Scientist: The target is a YCII-related domain-containing protein from the yeast family Saccharomycetaceae, possibly just one domain of it. The site is a mostly helical patch with both nonpolar and charged side chains, and the binder is a nanobody.

Target sequence: MSEYVVVIKDHAGAEKLREQHGPEHFGNIPPLVDAGIVVCGGAMFNEEGSPVGSHIQIVADSREQVLEMLKKDVFARENVWDLESAIIYKFDCAVRKPM

Starting nanobody: EVQLVESGGGLVQPGGSLRLSCAASGRTLGDSNMAWFRQAPGQEREFVAGIVAFNDYTLYADSVRGRFTNSRDNSKNTLYLQMNSLRAEDTAVYYCAAYDPKKGGSLLDPNGLHYWGQGTLVTVSS

The two are predicted to dock like this:
Amino acid sequence: MSEYVVVIKDHAGAEKLREQHGPEHFGNIPPLVDAGIVVCGGAMFNEEGSPVGSHIQIVADSREQVLEMLKKDVFARENVWDLESAIIYKFDCAVRKPM
Amino acid sequence: EVQLVESGGGLVQPGGSLRLSCAASGRTLGDSNMAWFRQAPGQEREFVAGIVAFNDYTLYADSVRGRFTNSRDNSKNTLYLQMNSLRAEDTAVYYCAAYDPKKGGSLLDPNGLHYWGQGTLVTVSS
């Protein structure tokens, strides 16, 4: 298994959908953290302070498995995320420090 | 709404094996993150094994890693715990539990799980 860095944009105008589905999205994260599958994640913001997407670091066997995980997320199912925008690379983490 | 029933406990000698089952009703197990916990007399409930709904990835407490195998059969709506190389310190009541994402919590903390079975007793004694 390898760690992957993911950057994925929201669809234009998805701010209300992100707010609506946020609780389910975040409610599904703790088991993935417990399993060591999600090791970092959060919302990304533009310079005006509005959410525009998500950053996630995922431990998986392949890029294909990462895409499968993204597709199962409520943000993908409810068209918050623009899956076509996803940037996914293997990541060799050199530094990880809690804030 | 969700009901979980454990079975398969019993008396076994050290080095022996048991297979526990957790039958679910009211909800499909394939959509649920689940865990096994155990409680020995005078102890808090402790995490034994978990299964993540996303990809059926399994986690284990260090004390059982390599001896216990957690698995799921979605056609029977049943979670299994195969326990091998049993030791006296494995003696406990074993519970299965299910996570509800609408409530949040943790797979590793008994207070973070939302549906519990009644338990099945495992006794390891020579």

Colleague: Numbering runs sequentially along each chain, without an antibody scheme. Every structure and outcome we discuss is computed rather than measured. Each candidate is built from and compared with the reference, meaning the best design so far.

Scientist: What does Asn33Leu/Tyr99Gln do, in the nanobody's CDR1 and CDR3 loops?

Colleague: It is predicted to be harmful. Position 33 becomes nonpolar and position 99 trades a ring for an amide. Neither this candidate nor the starting design can be placed reliably on the target, so contacts offer no explanation.

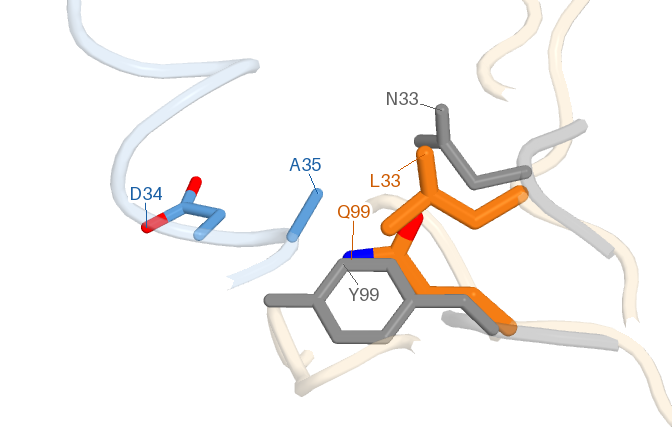
Asn33Leu/Tyr99Gln near target Asp34 and Ala35, with the old binder laid onto the new pose, old side chains in gray, new ones in orange and target residues in blue. Each close-up shows one of several predicted models, with close polar atoms joined by dashes; the text goes by what most predictions agree on, which may be fewer bonds.

Scientist: And Phe54Lys/Gly105Phe, in CDR2 and CDR3?

Colleague: That comes out behind in the prediction. It puts a positive charge in place of one ring and adds another ring where there was a flexible glycine. The binding position stays uncertain, and the starting design remains the reference.

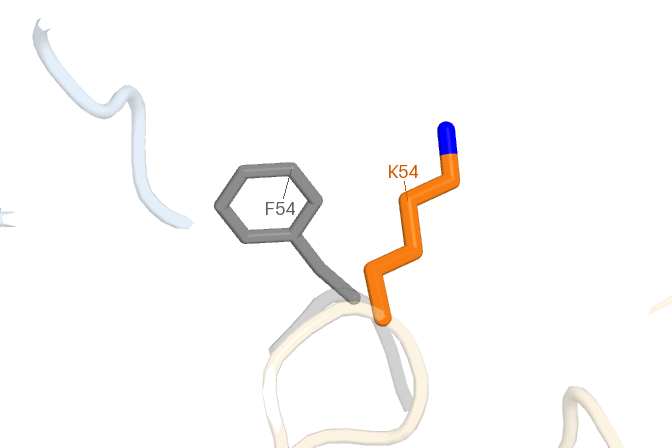
Phe54Lys, with the old binder laid onto the new pose and no target residue near enough to draw.

Scientist: What about Tyr99Arg/Ser106Ala, both in CDR3?

Colleague: The calculation disfavors it. The loop gains a positive charge and loses two hydroxyls, but again there is no dependable complex to interpret.

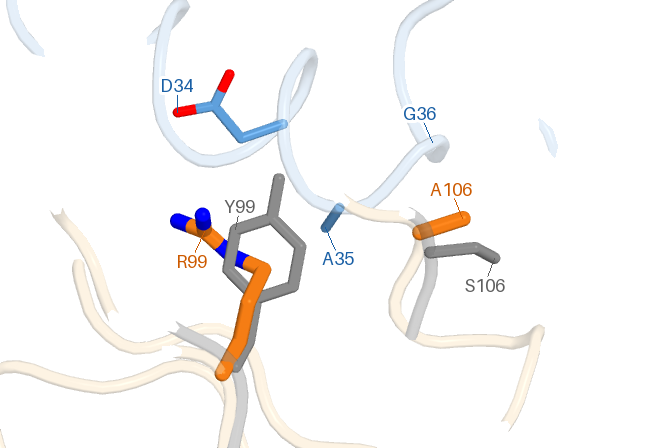
Tyr99Arg/Ser106Ala near target Asp34, Ala35 and Gly36, with the old binder laid onto the new pose.

Scientist: How does Phe54Met/Asn55Ile/Gly105Phe fare?

Colleague: The modelled interface improves greatly, and this becomes the reference. The nanobody now has a defined position. Its Met54 lies against target Leu32 and Lys72, with a backbone hydrogen bond to that lysine, while its Ile55 meets target Ile37 and Met69. Binder Phe105 only grazes target Pro30. Nonpolar CDR2 side chains settling onto a hydrophobic patch seem the likeliest cause, though no swap is isolated.

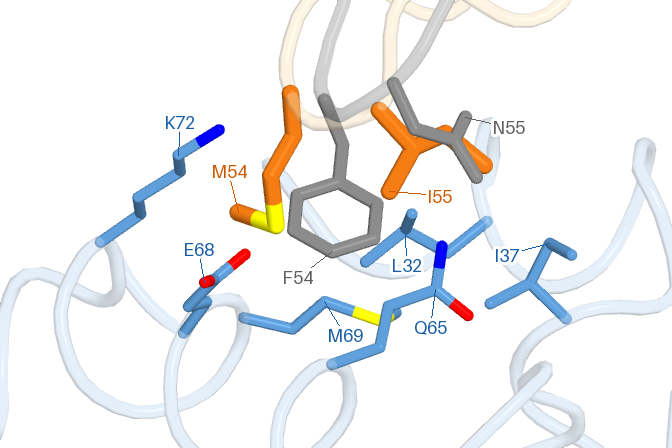
Phe54Met/Asn55Ile among target Leu32, Ile37, Met69 and Lys72.

Scientist: What happens with Pro101Glu in CDR3?

Colleague: It is predicted to weaken binding. Glutamate rests against target Gly27 as proline does, and binder Leu107 even gains contact with target Pro31, so the contacts don't explain the result. Perhaps proline's ring usefully restrains the loop.

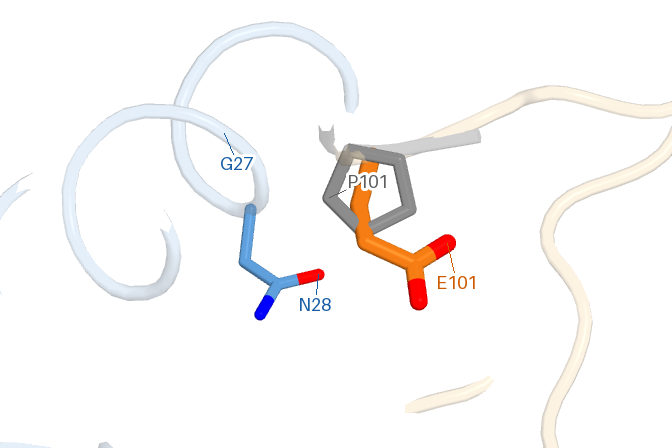
Pro101Glu beside target Gly27 and Asn28.

Scientist: And Pro101Ile/Ser106Asp/Leu108Ser, all in that loop?

Colleague: The modelled interface deteriorates sharply, and the placement becomes unreliable. In the reference, binder Pro101 meets target Gly27, Ser106 brushes target Pro30 and Asp34, and Leu108 leans on that aspartate. A new acid at 106 could repel it, and serine at 108 offers less packing surface, but these effects can't be separated.

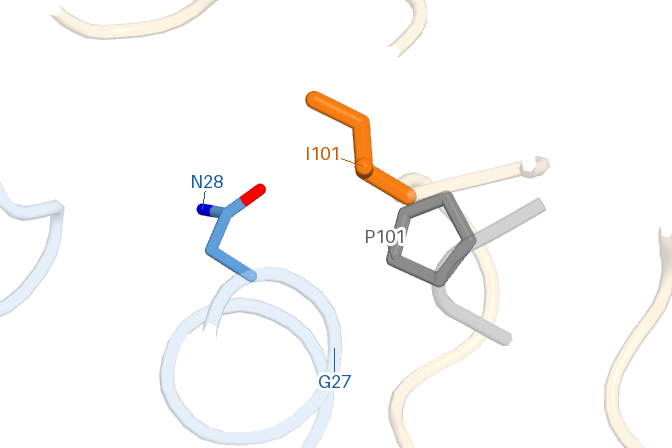
Pro101Ile beside target Gly27 and Asn28.

Scientist: What does Leu59Val/Tyr99Leu/Pro101Ile give?

Colleague: It comes out far behind in the prediction, with no trustworthy pose. The reference's Leu59, in CDR2, covers target Asp34 and Ala35, and its Tyr99 lies against target Pro31 while hydrogen bonding to the backbone of target Gly27. Valine has less reach, leucine cannot make that bond, and the proline is gone too. Any of these could contribute.

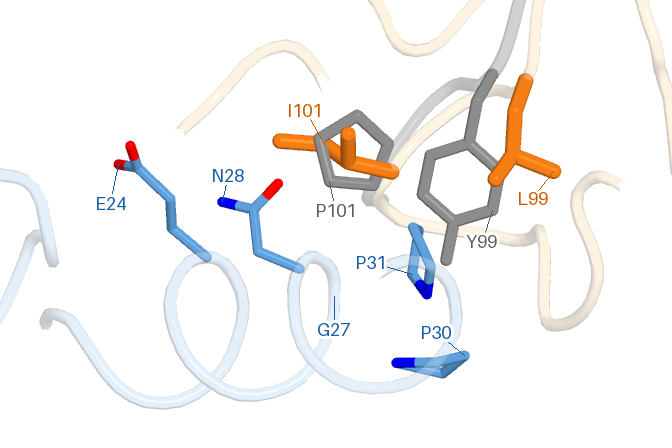
Tyr99Leu/Pro101Ile near target Glu24, Gly27, Asn28, Pro30 and Pro31.

Scientist: How about Tyr57Asn/Ser106Asn/Leu108Met?

Colleague: It is strongly disfavored by the calculation. In the reference, Tyr57 of CDR2 rests on target Ala35, while Ser106 and Leu108 sit by target Asp34. The candidate has no clear binding position, possibly from losing the ring, reshaping the residues beside that aspartate, or both.

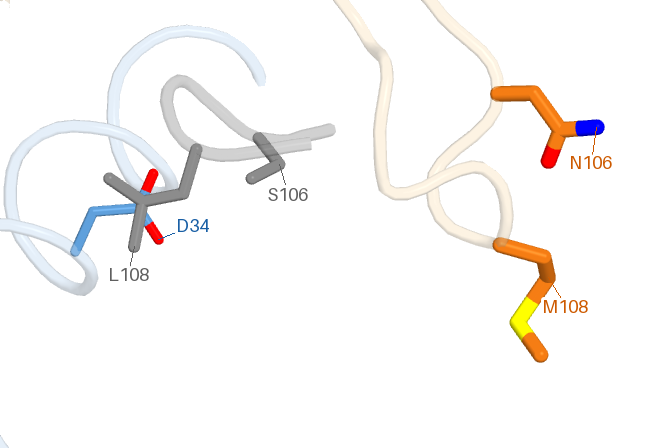
Ser106Asn/Leu108Met beside target Asp34, with the candidate laid onto the reference's pose.

Scientist: And Leu59Tyr/Tyr99Trp/Ser106Asn?

Colleague: That set is predicted to be very harmful, and its placement is uncertain. All three side chains grow, which may crowd the target surface from Pro30 to Ala35. Tryptophan also lacks tyrosine's hydroxyl, so it may not keep the bond to target Gly27.

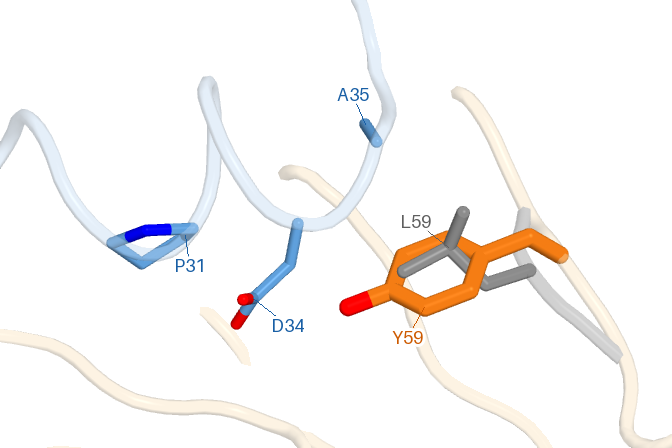
Leu59Tyr near target Pro31, Asp34 and Ala35, with the candidate laid onto the reference's pose.

Scientist: What comes of Tyr99Gln/Phe105Gly?

Colleague: It is predicted to strengthen binding, and both swaps carry forward. Gln99 gives up tyrosine's hydrogen bond and only skims target Asn28 and Pro31, but the restored Gly105 bonds backbone to backbone with target Gly27. Binder Lys102 gains a salt bridge to target Glu24, Ser106 a hydrogen bond to target Asp34, and Pro101 a backbone hydrogen bond to target Asn28. In exchange, binder Val52 leaves target Leu32, and Pro101 leaves target Gly27. Shedding two rings may let CDR3 settle into these polar contacts. Gln99 also appears in the disfavored first candidate, so context probably matters.

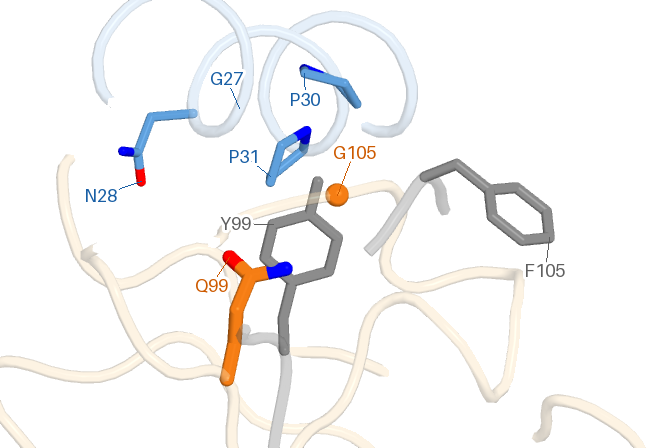
Tyr99Gln/Phe105Gly near target Gly27, Asn28, Pro30 and Pro31.

Scientist: From there, what does Met54Gln/Gln99Phe/Leu108Tyr do?

Colleague: The modelled interface deteriorates badly, leaving no reliable pose. A polar amide replaces the methionine lying on target Leu32 and Lys72, a ring returns to position 99, and another replaces the leucine against target Asp34. Poorer nonpolar contact and crowding are both plausible.

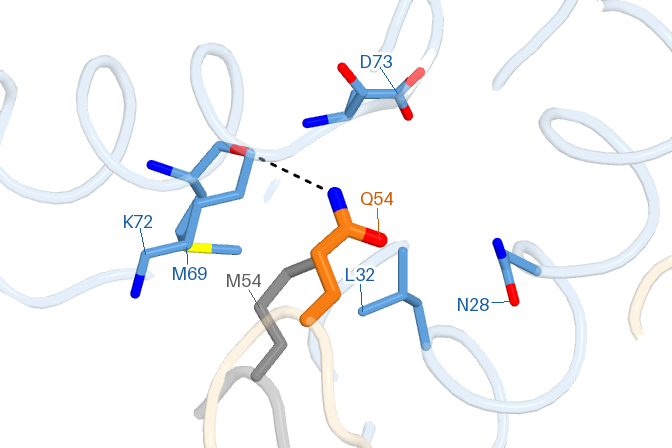
Met54Gln among target Asn28, Leu32, Met69, Lys72 and Asp73.

Scientist: What about Pro101Arg/Lys103Ser/Leu107Ile?

Colleague: It is disfavored by the calculation. Binder Arg101 forms a salt bridge with target Glu24, but Lys102 loses its own, and the arginine sits near the target's positive Arg77. Position 103 still skims target Gly27, position 107 keeps its contacts with target Pro31 and Asp34, and binder Ile55 gains target Leu32. The candidate may simply trade one salt bridge for another while adding repulsion and losing proline's stiffness.

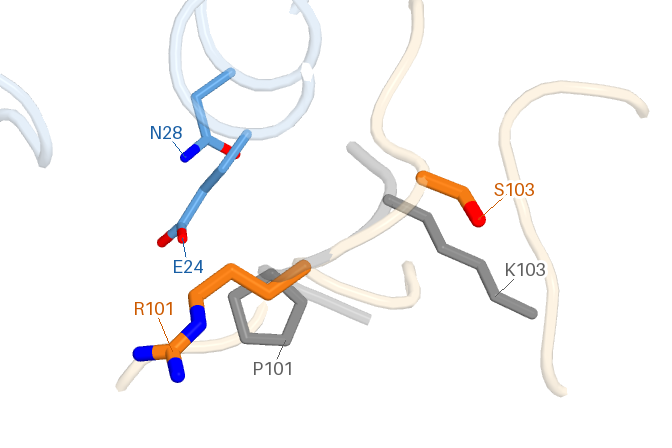
Pro101Arg/Lys103Ser near target Glu24 and Asn28.

Scientist: And Lys102Ser/Gly104Leu, in the same stretch?

Colleague: That is predicted to weaken binding greatly. Ser102 has no lasting contact in place of the salt bridge to target Glu24. Leu104 presses on target Gly27, which glycine only brushes, and binder Ile55 again reaches target Leu32, but the backbone hydrogen bonds of binder Pro101 and Gly105 disappear. The added packing apparently cannot repay the lost polar contacts.

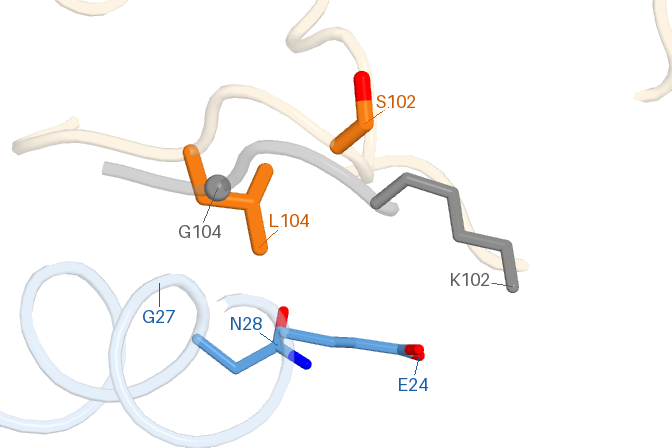
Lys102Ser/Gly104Leu near target Glu24, Gly27 and Asn28.

Scientist: How does Asn33Ser/Val52Thr/Ile55Asn turn out, across CDR1 and CDR2?

Colleague: It comes out ahead in the prediction and becomes the reference. The smaller Ser33 sits more fully against target Pro31, and Thr52, shaped like valine but with a hydroxyl, keeps that proline and adds target Leu32. Asn55 gives up isoleucine's packing and just brushes target Met69 and Lys72, while Met54 loses its packing and backbone hydrogen bond. Binder Tyr57 now covers target Leu32, Ile37 and Met69. Its ring seems to take over the hydrophobic patch, though no single swap can be credited.

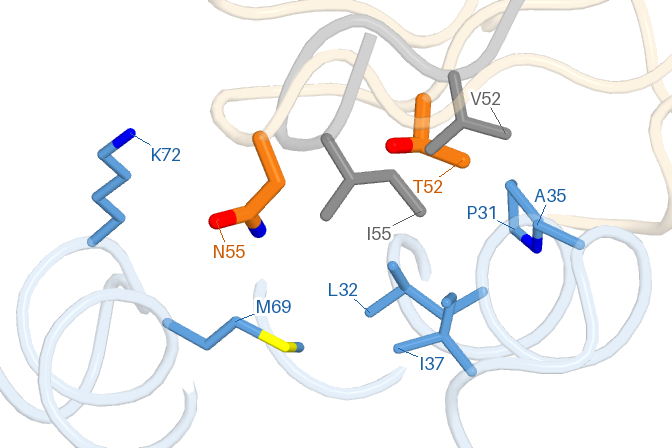
Val52Thr/Ile55Asn among target Pro31, Leu32, Ala35, Ile37, Met69 and Lys72.

Scientist: What does Ser106Asn do by itself?

Colleague: It is predicted to be very harmful. Serine hydrogen bonds to target Asp34, and with asparagine the nanobody can no longer be placed with confidence. An amide can donate hydrogen bonds too, so the likely problem is size or geometry. Every earlier candidate replacing this serine also falls behind, but here the swap is isolated.

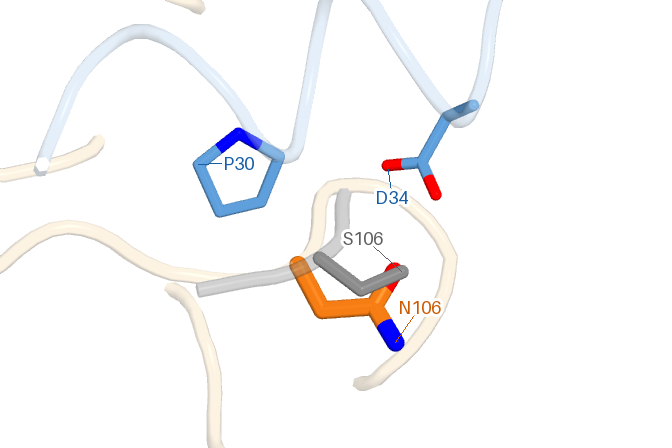
Ser106Asn near target Pro30 and Asp34, with the candidate laid onto the reference's pose.

Scientist: And Ser33Tyr in CDR1?

Colleague: The calculation strongly disfavors it. Serine fits against target Pro31, whereas tyrosine leaves the pose unresolved. There is probably too little room for a ring, which agrees with small serine making fuller contact than asparagine.

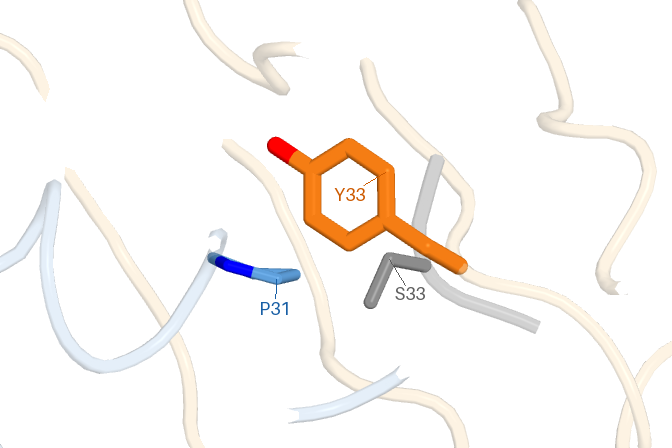
Ser33Tyr beside target Pro31.

Scientist: What about Met54Gln/Tyr57Met/Ser106Met?

Colleague: It falls far behind in the prediction and has no dependable placement. The reference's Met54 only grazes target Lys72 and Arg77, so the likelier costs are losing the ring over target Leu32, Ile37 and Met69 and the hydroxyl that bonds to target Asp34. Methionine supplies neither.

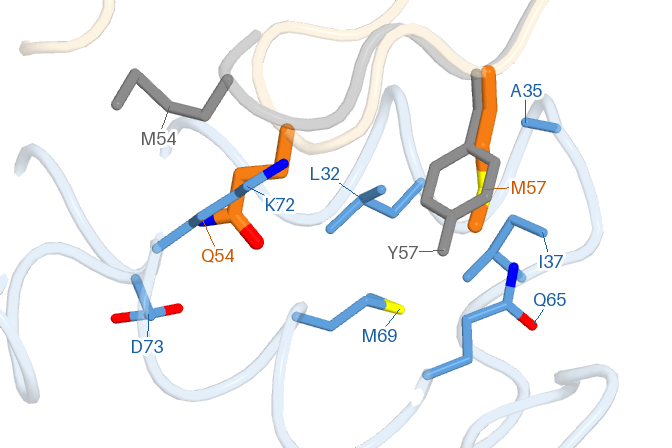
Met54Gln/Tyr57Met near target Leu32, Ile37, Met69 and Lys72, with the candidate laid onto the reference's pose.

Scientist: How does Tyr57Phe fare?

Colleague: It is predicted to be helpful, and it carries forward. Phenylalanine covers the same target Leu32, Ile37 and Met69, so the contacts alone don't explain the gain. Only the hydroxyl is removed, which suggests that a polar group is costly to bury against this nonpolar patch.

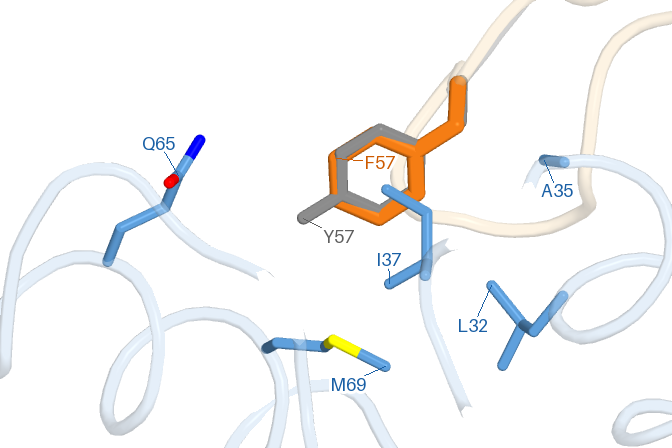
Tyr57Phe among target Leu32, Ala35, Ile37, Gln65 and Met69.

Scientist: Which design is best overall?

Colleague: That one, which comes out far ahead of the start in the prediction and has a confidently modelled interface. It carries Asn33Ser/Val52Thr/Phe54Met/Tyr57Phe/Tyr99Gln, with positions 55 and 105 back at their original residues.

Final nanobody: EVQLVESGGGLVQPGGSLRLSCAASGRTLGDSSMAWFRQAPGQEREFVAGITAMNDFTLYADSVRGRFTNSRDNSKNTLYLQMNSLRAEDTAVYYCAAQDPKKGGSLLDPNGLHYWGQGTLVTVSS

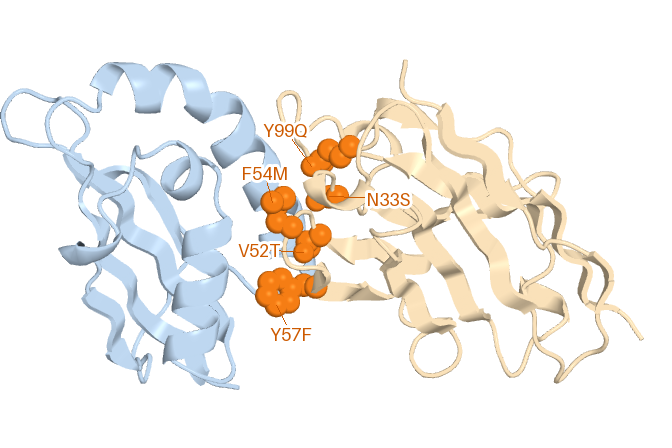
The whole final complex, with the target pale blue, the binder pale orange and side chains that differ from the start as orange spheres.

Scientist: So what does this target want from a binder?

Colleague: The predictions favor a nonpolar ring at binder position 57, over target Leu32, Ile37 and Met69. Around target Pro31 they favor small Ser33 and compact Thr52, together with Leu107. Target Asp34 takes hydrogen bonds from the binder's short Ser106 and the backbone of Leu107, with Leu59 and Leu108 packed alongside. In the final model, binder Met54 also meets target Arg77, Pro101 meets target Glu24, and Lys102 lies against target Pro23, so its earlier salt bridge may not be a fixed feature.

The clearest things to avoid, each from a single swap, are a bulky ring at 33, asparagine at 106 and glutamate at 101. Less directly, the grouped swaps suggest that the predictions favor a CDR3 that keeps its proline, Lys102 and both glycines, without rings at 99, 105 or 108.